User: The target is a 5-formyltetrahydrofolate cyclo-ligase from Planctomycetota: MLYVPIRGEIDPITLASWAISADWDLCIGWGSSRSAVLQPVGVQPEFIAGGTWHRDQCEPDAWDMPVPRAHAPVRTASLTAVIVPGLAFDRRGQRLGRGAGVYDRFLSTLAPHTLRIGVIPDAQLVDALPTEPHDVPMHFVVTEKQVIATASLAP

The starting design is a 92-residue minibinder: MSERERGFREIRELLRRSGGSSDVEDIEKAIEIFERLIERAEDEEDRERLKFHAGLLKVYLMILGFQPPENYEFLRRLYEELRREIEEWFRR

Computed backbone of the complex, before any changes:
């Protein structure tokens, strides 16, 4: 599952293009209401045709996130990987989000097999973040300069 | 030797032969064997662990396709770490 980037987020468009070329299904997170957990929705390859987000095909969801109008529900349990934005990550895979708890609730619903990948600019990789008991750490943290495999990979 | 044990031996051989290079054919073949094992798994916990470890290889291919060539040195180290994790799991 990917996201359509908003201001300040890394644009995962290259990952989306690669996934289509590798015959992977493209999914976007959709907030159907402010009380609902994010729903993964499948989108067609033409949504990213020419290596760009066709934002004119989007509507804002309940969290004002751009989501394609043409989408179909995907079972959360079928997700191989989720690309997770954040304001900061640490080397343990802890995440600082924007504060609404949208991703925090979603991450808690993932199947044990689903890999969690934090993506940020390398300058926003910090030494340590405070943890809460219900925080879901990332398996990987990816920047333009490095990839960190966290201790969460070891079962 | 069970089909599961034979599958794991074949995956190990493919992953050691590949070395995480730009030639990804052996990694893709290892993923195909994982998918066959997942389909035939009878235990739900084992199916989840099979999906997780197959997912490590899938995510590696995704990262490799995303990273510029100057980053390939740390990608090879990442690959060896993931391969060791998969092989250690096979022994449990």
């Amino acid at each position: 599952m990917l996201y359509v980037p908003i201001r300040g987020e890394i644009d995962p468009i290259t990952l989306a293009s690669w996934a289509i070329s590798a015959d992977w299904d493209l999914c976007i997170g959709w907030g159907s209401s402010r009380s609902a957990v994010l729903q993964p929705v499948g989108v067609q390859p033409e949504f990213i045709a020419g290596g760009t987000w066709h934002r004119d095909q989007c509507e804002p969801d309940a969290w004002d996130m751009p989501v394609p109008r043409a989408h179909a529900p995907v079972r959360t349990a079928s997700l191989t990987a989720v690309i997770v934005p954040g304001l900061a990550f640490d080397r343990r895979g802890q995440r600082l989000g924007r504060g609404a708890g949208v991703y925090d609730r979603f991450l808690s619903t993932l199947a044990p097999h689903t890999l969690r990948i934090g993506v940020i600019p390398d300058a926003q990789l910090v030494d340590a973040l405070p943890t809460e008991p219900h925080d879901v750490p990332m398996h990987f943290v990816v920047t333009e300069k490095q990839v960190i495999a966290t201790a969460s990979l070891a079962p | 030797m069970s089909e599961r044990e034979r599958g794991f031996r074949e995956i190990r051989e493919l992953l050691r032969r590949s070395g995480g290079s730009s030639d990804v054919e052996d990694i893709e073949k290892a993923i195909e064997i994982f998918e066959r094992l997942i389909e035939r798994a009878e235990d739900e916990e084992d199916r989840e662990r099979l999906k997780f470890h197959a997912g490590l290889l899938k995510v590696y291919l995704m990262i490799l396709g995303f990273q510029p060539p100057e980053n390939y040195e740390f990608l090879r180290r990442l690959y060896e770490e993931l391969r060791r994790e998969i092989e250690e799991w096979f022994r449990r």

Where do they meet?

Expert: The binder's third helix lies across a largely hydrophobic patch, including the target's L15, W18, L115, F140 and V147, with the fourth helix alongside. All structures and effects on binding here are a model's predictions, not measurements.

User: What does swapping K51F/M62V in the binder do?

Expert: The model makes it far less likely to bind and cannot place it reliably. On the third helix, K51 lay against target H113, and M62 reached target L15, W18 and I83. Valine may be too short, but either swap could be responsible.

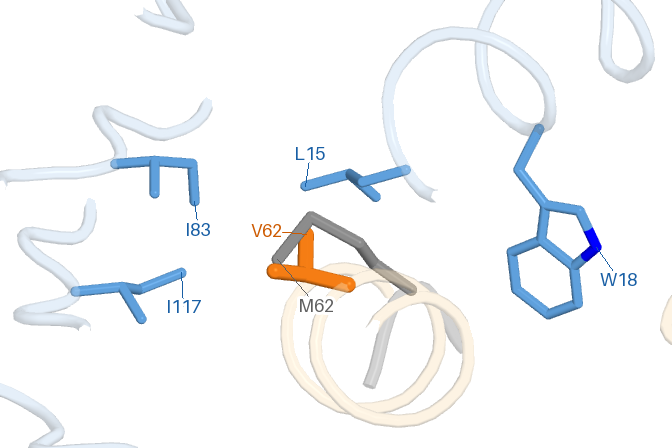
M62V near target L15, W18 and I83, with the old side chain gray, the new one orange and target residues blue. Throughout, dashed lines are the polar contacts of just the one model drawn; the text follows the consensus of the predictions, so the two can differ.

User: And G55W/K58L?

Expert: Binding is again far less likely by the model, with no dependable pose. On the same helix, G55 grazed target T80 and L115, and K58 rested on target W24. Tryptophan may not fit where glycine sat.

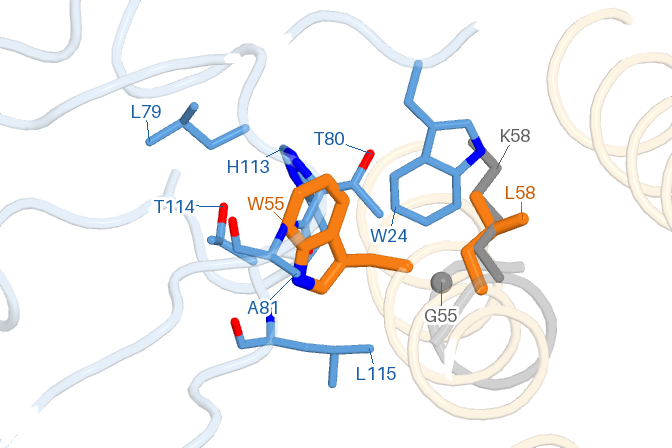
G55W/K58L laid onto the earlier pose, near target W24, T80 and L115.

User: What about F52Y/L56M?

Expert: It is less likely to bind, by the model. Y52 keeps the ring's contacts with target H113, L115, H139 and L153, and hydrogen-bonds to the L153 backbone. M56, however, trades target L115 and F140 for L153, possibly loosening the hydrophobic center.

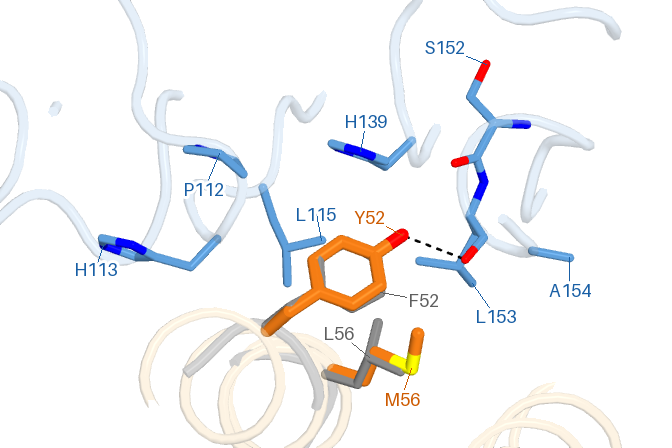
F52Y/L56M near target H113, L115, H139 and L153.

User: How does Q67N/E85Y fare?

Expert: The model rates it less likely to bind. Q67, in the loop after the third helix, brushed target V142 and T143, and E85, on the fourth helix, brushed the target's C-terminal tail. Neither replacement makes lasting contact, and binder L78 and L82 lose target V147 and F140.

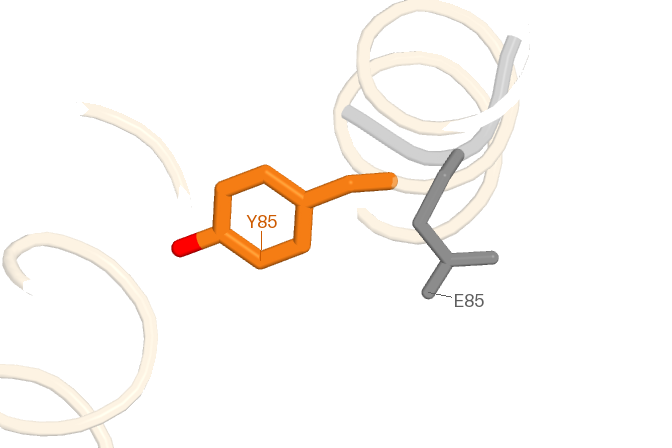
E85Y, with the old binder laid onto the new pose and no target residue close enough to draw.

User: Suppose F52Y comes with L56A?

Expert: Then binding is far less likely, by the model. A56 only skims target L115, and binder E48 loses its hydrogen bond to the target's H113 backbone. Only position 56 differs from F52Y/L56M, so alanine does worse than methionine here, presumably by leaving a gap.

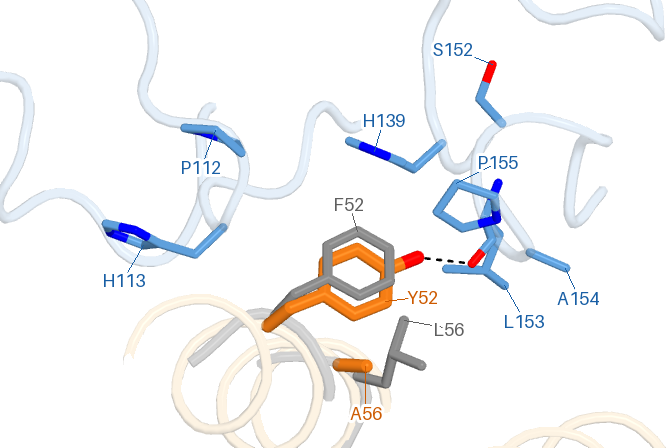
F52Y/L56A near target H113, H139 and L153.

User: What happens with Q67Y/E85I?

Expert: This is more likely to bind, by the model, and becomes the working design. Where glutamine hardly reached, Y67 lies against target V147 and hydrogen-bonds to the backbone of T143 and Q146. I85 settles against target L153. Tyrosine seems suited to a site mixing greasy surface with exposed backbone, though either swap may contribute.

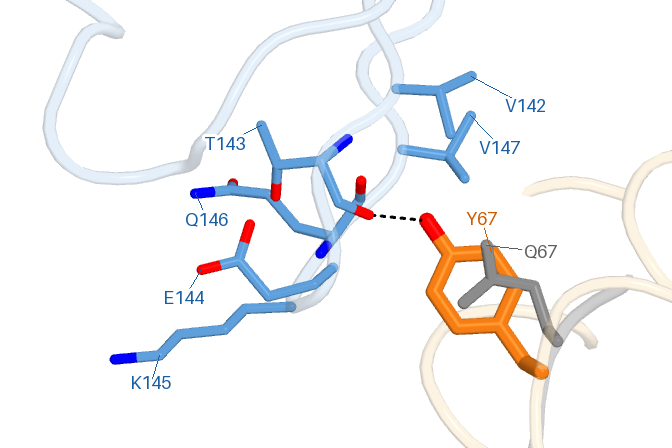
Q67Y near target T143, Q146 and V147.

User: What does L61K/Y67L do to that design?

Expert: It leaves it far less likely to bind, by the model. L67 cannot make tyrosine's hydrogen bonds and only grazes target V147. On the third helix, K61 largely gives up leucine's contact with target W18. Both losses could matter.

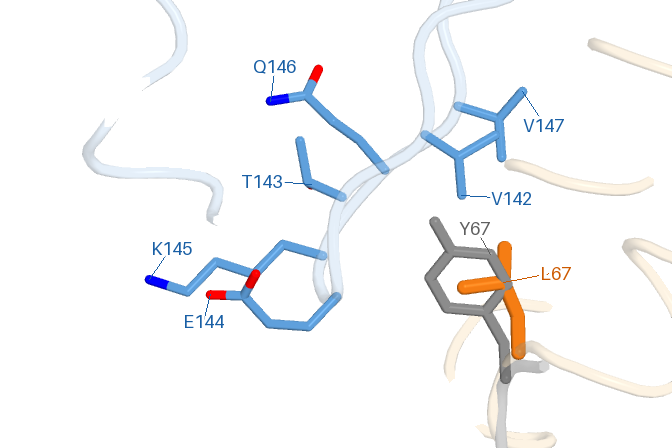
Y67L near target T143, Q146 and V147.

User: And F52Y/I63L?

Expert: The model finds this more likely to bind, so the working design takes both swaps. Y52 hydrogen-bonds to the target's L153 backbone, and L63, on the third helix, covers target V142 as well as V147, perhaps because leucine branches farther out. The earlier F52Y setbacks may therefore reflect the swaps at 56.

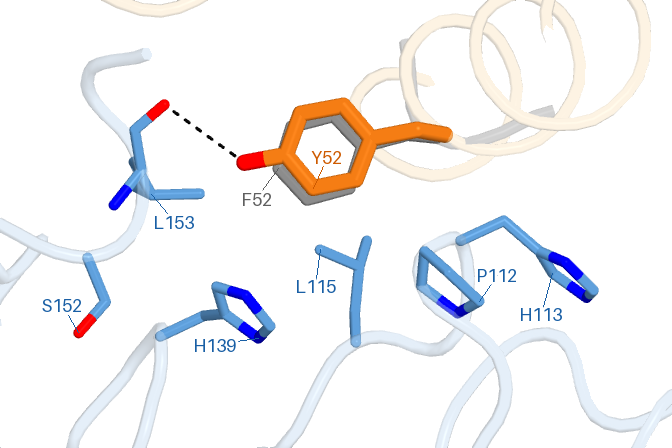
F52Y near target H113, L115, H139 and L153.

User: How about K51N/K58Y?

Expert: It is far less likely to bind, by the model, and has no trustworthy pose. Binder K51 lay along target H113, and K58 along W24 and T80. Lysine's long, flexible chain may fit these surfaces better than a short amide or rigid ring.

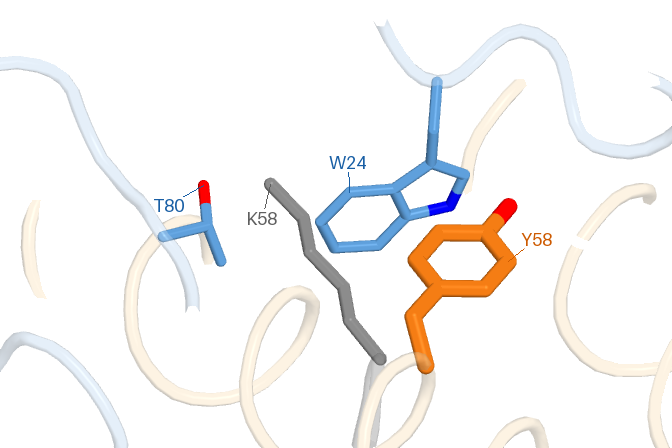
K58Y near target W24 and T80.

User: What comes of R6E/L61V?

Expert: By the model it is about as likely to bind, and the working design stays. Position 6, on the first helix, makes no lasting target contact either way. V61 still meets target W18, so a smaller hydrophobic residue seems sufficient.

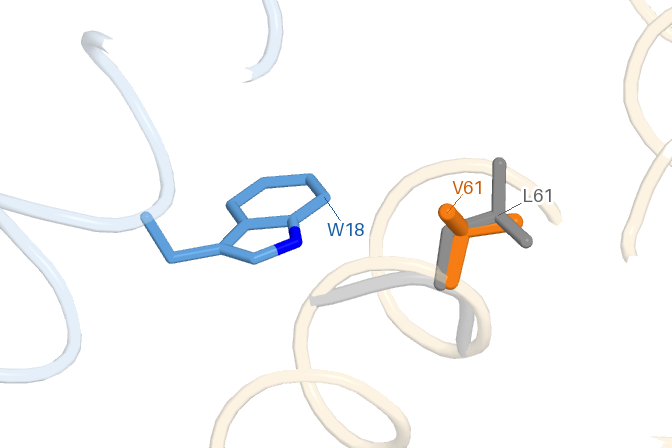
L61V beside target W18.

User: And K51H/L63V?

Expert: Binding becomes far less likely, by the model. H51 still touches target H113, but binder E48 loses its hydrogen bond to that residue's backbone. The shorter V63 keeps target V147 and loses V142. Either change could explain the drop.

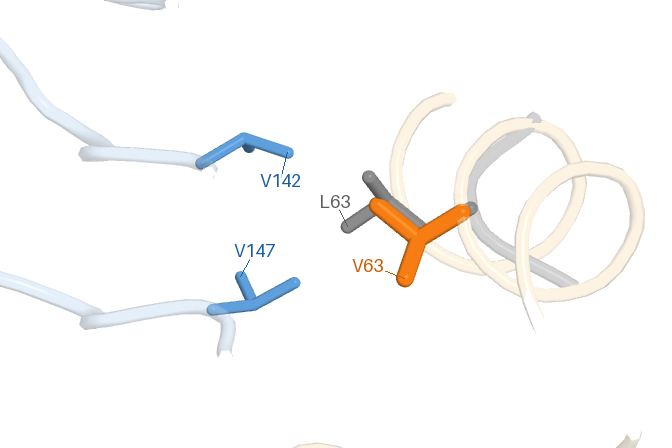
L63V near target V142 and V147.

User: What does L63K/F66R give?

Expert: A design far less likely to bind, by the model, with no reliable placement. Binder L63 covered target V142 and V147, and F66, late in the third helix, covered T14, L15 and V142. Burying positive charges on this mostly nonpolar surface is probably costly.

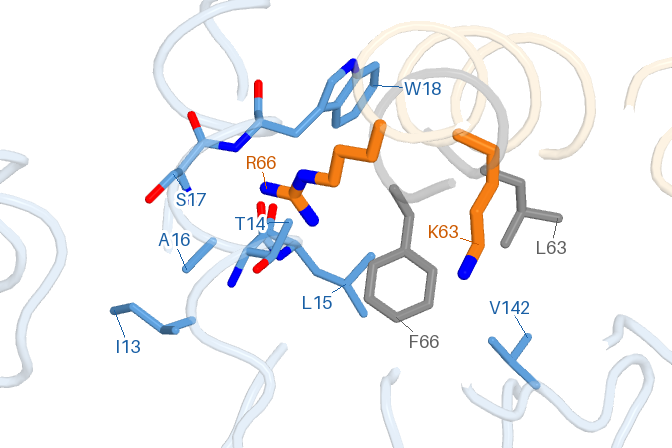
L63K/F66R laid onto the earlier pose, near target T14, L15 and V142.

User: What about M62Y/F66Y?

Expert: The model judges it far less likely to bind. Y66 keeps phenylalanine's contacts. Y62 hydrogen-bonds to the target's L15 backbone and gains A19 and W24, but loses I83. The contacts do not clearly explain so large a drop; crowding or hydroxyl burial might.

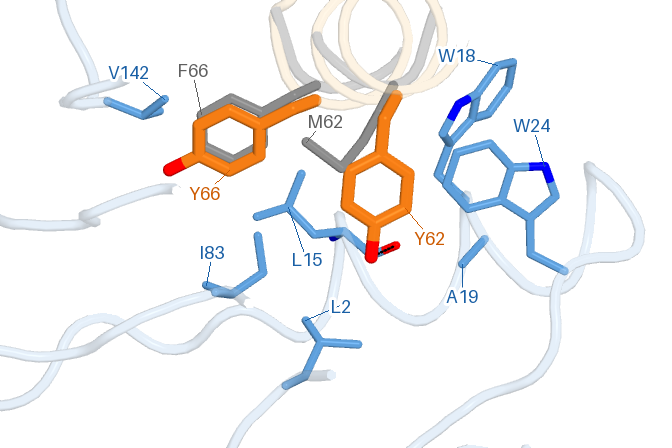
M62Y/F66Y near target L15, W18, W24, I83 and V142.

User: How does Y52F/F74N compare?

Expert: It is about equally likely to bind, by the model, and is not kept. F52 trades the backbone hydrogen bond for packing against target L153. On the fourth helix, N74 loses phenylalanine's contacts with target K145, Q146 and V147. Unless the swaps offset each other, neither that hydroxyl nor the F74 ring seems essential.

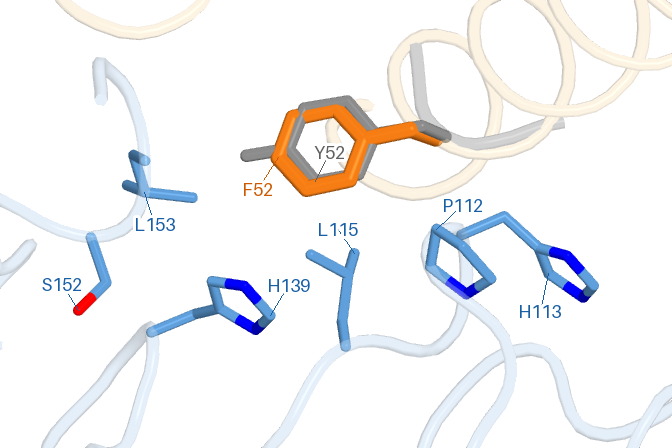
Y52F near target H113, L115, H139 and L153.

User: And P68D/I85K?

Expert: The modelled likelihood of binding is essentially unchanged, as is the working design. Loop position 68 stays clear of the target. I85 by now only brushed target L153, whereas K85 lies against it and hydrogen-bonds to its backbone, and binder Y52 shifts its bond to target A154. The tail seems to accept several arrangements.

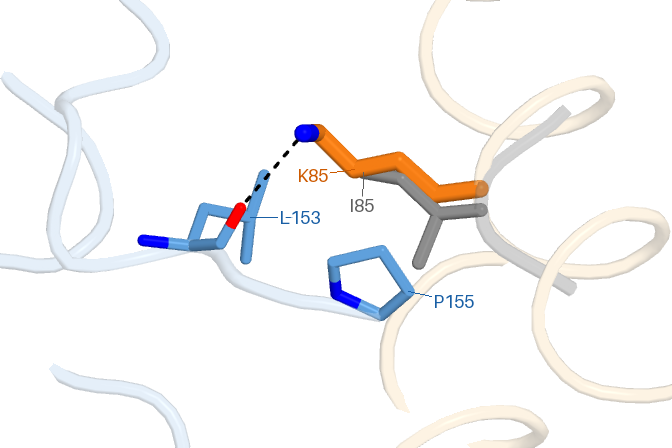
I85K near target L153 and P155.

User: What about K51N/K58E?

Expert: It is less likely to bind, by the model, and is not kept. N51 still touches target H113, while E58 keeps target W24 but loses T80. The drop is smaller than with K51N/K58Y, so alongside N51, glutamate is tolerated better than tyrosine, perhaps because it is slimmer and more flexible.

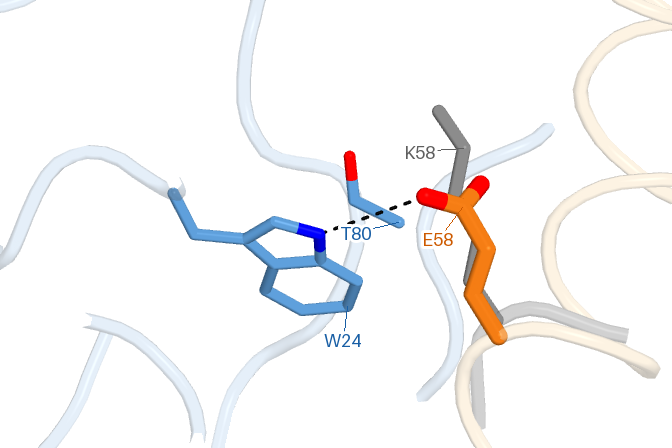
K58E near target W24 and T80.

User: Which design comes out best?

Expert: The one carrying F52Y/I63L/Q67Y/E85I, which the model places confidently and finds far more likely to bind than the start: MSERERGFREIRELLRRSGGSSDVEDIEKAIEIFERLIERAEDEEDRERLKYHAGLLKVYLMLLGFYPPENYEFLRRLYEELRRIIEEWFRR

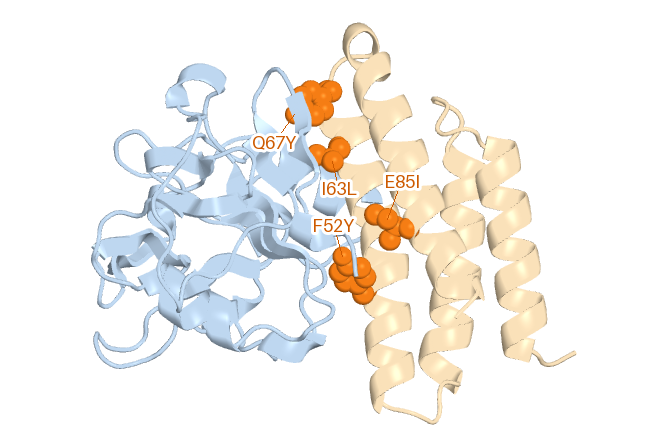
The final complex, with the target pale blue, the binder pale orange and side chains that differ from the start as orange spheres.

User: So what does this target want from a binder?

Expert: The predictions favor a hydrophobic face on the binder's third helix: L56 and V59 over target L115, M62 against L15, W18 and I83, L63 across V142 and V147, and F66 over T14, L15 and V142. Around it, they favor binder Y67 reaching the target backbone at T143 and Q146, phenylalanine or tyrosine at 52, E48 hydrogen-bonded to target H113, and lysines at 51 and 58. Binder position 61 takes leucine or valine, while 6, 68 and 74 look permissive.

They disfavor shrinking binder positions 56, 62 or 63, adding bulky rings at 55, 58 or 62, and placing charges at 63 and 66. Since the swaps come in pairs, most of these single-position preferences remain inferences.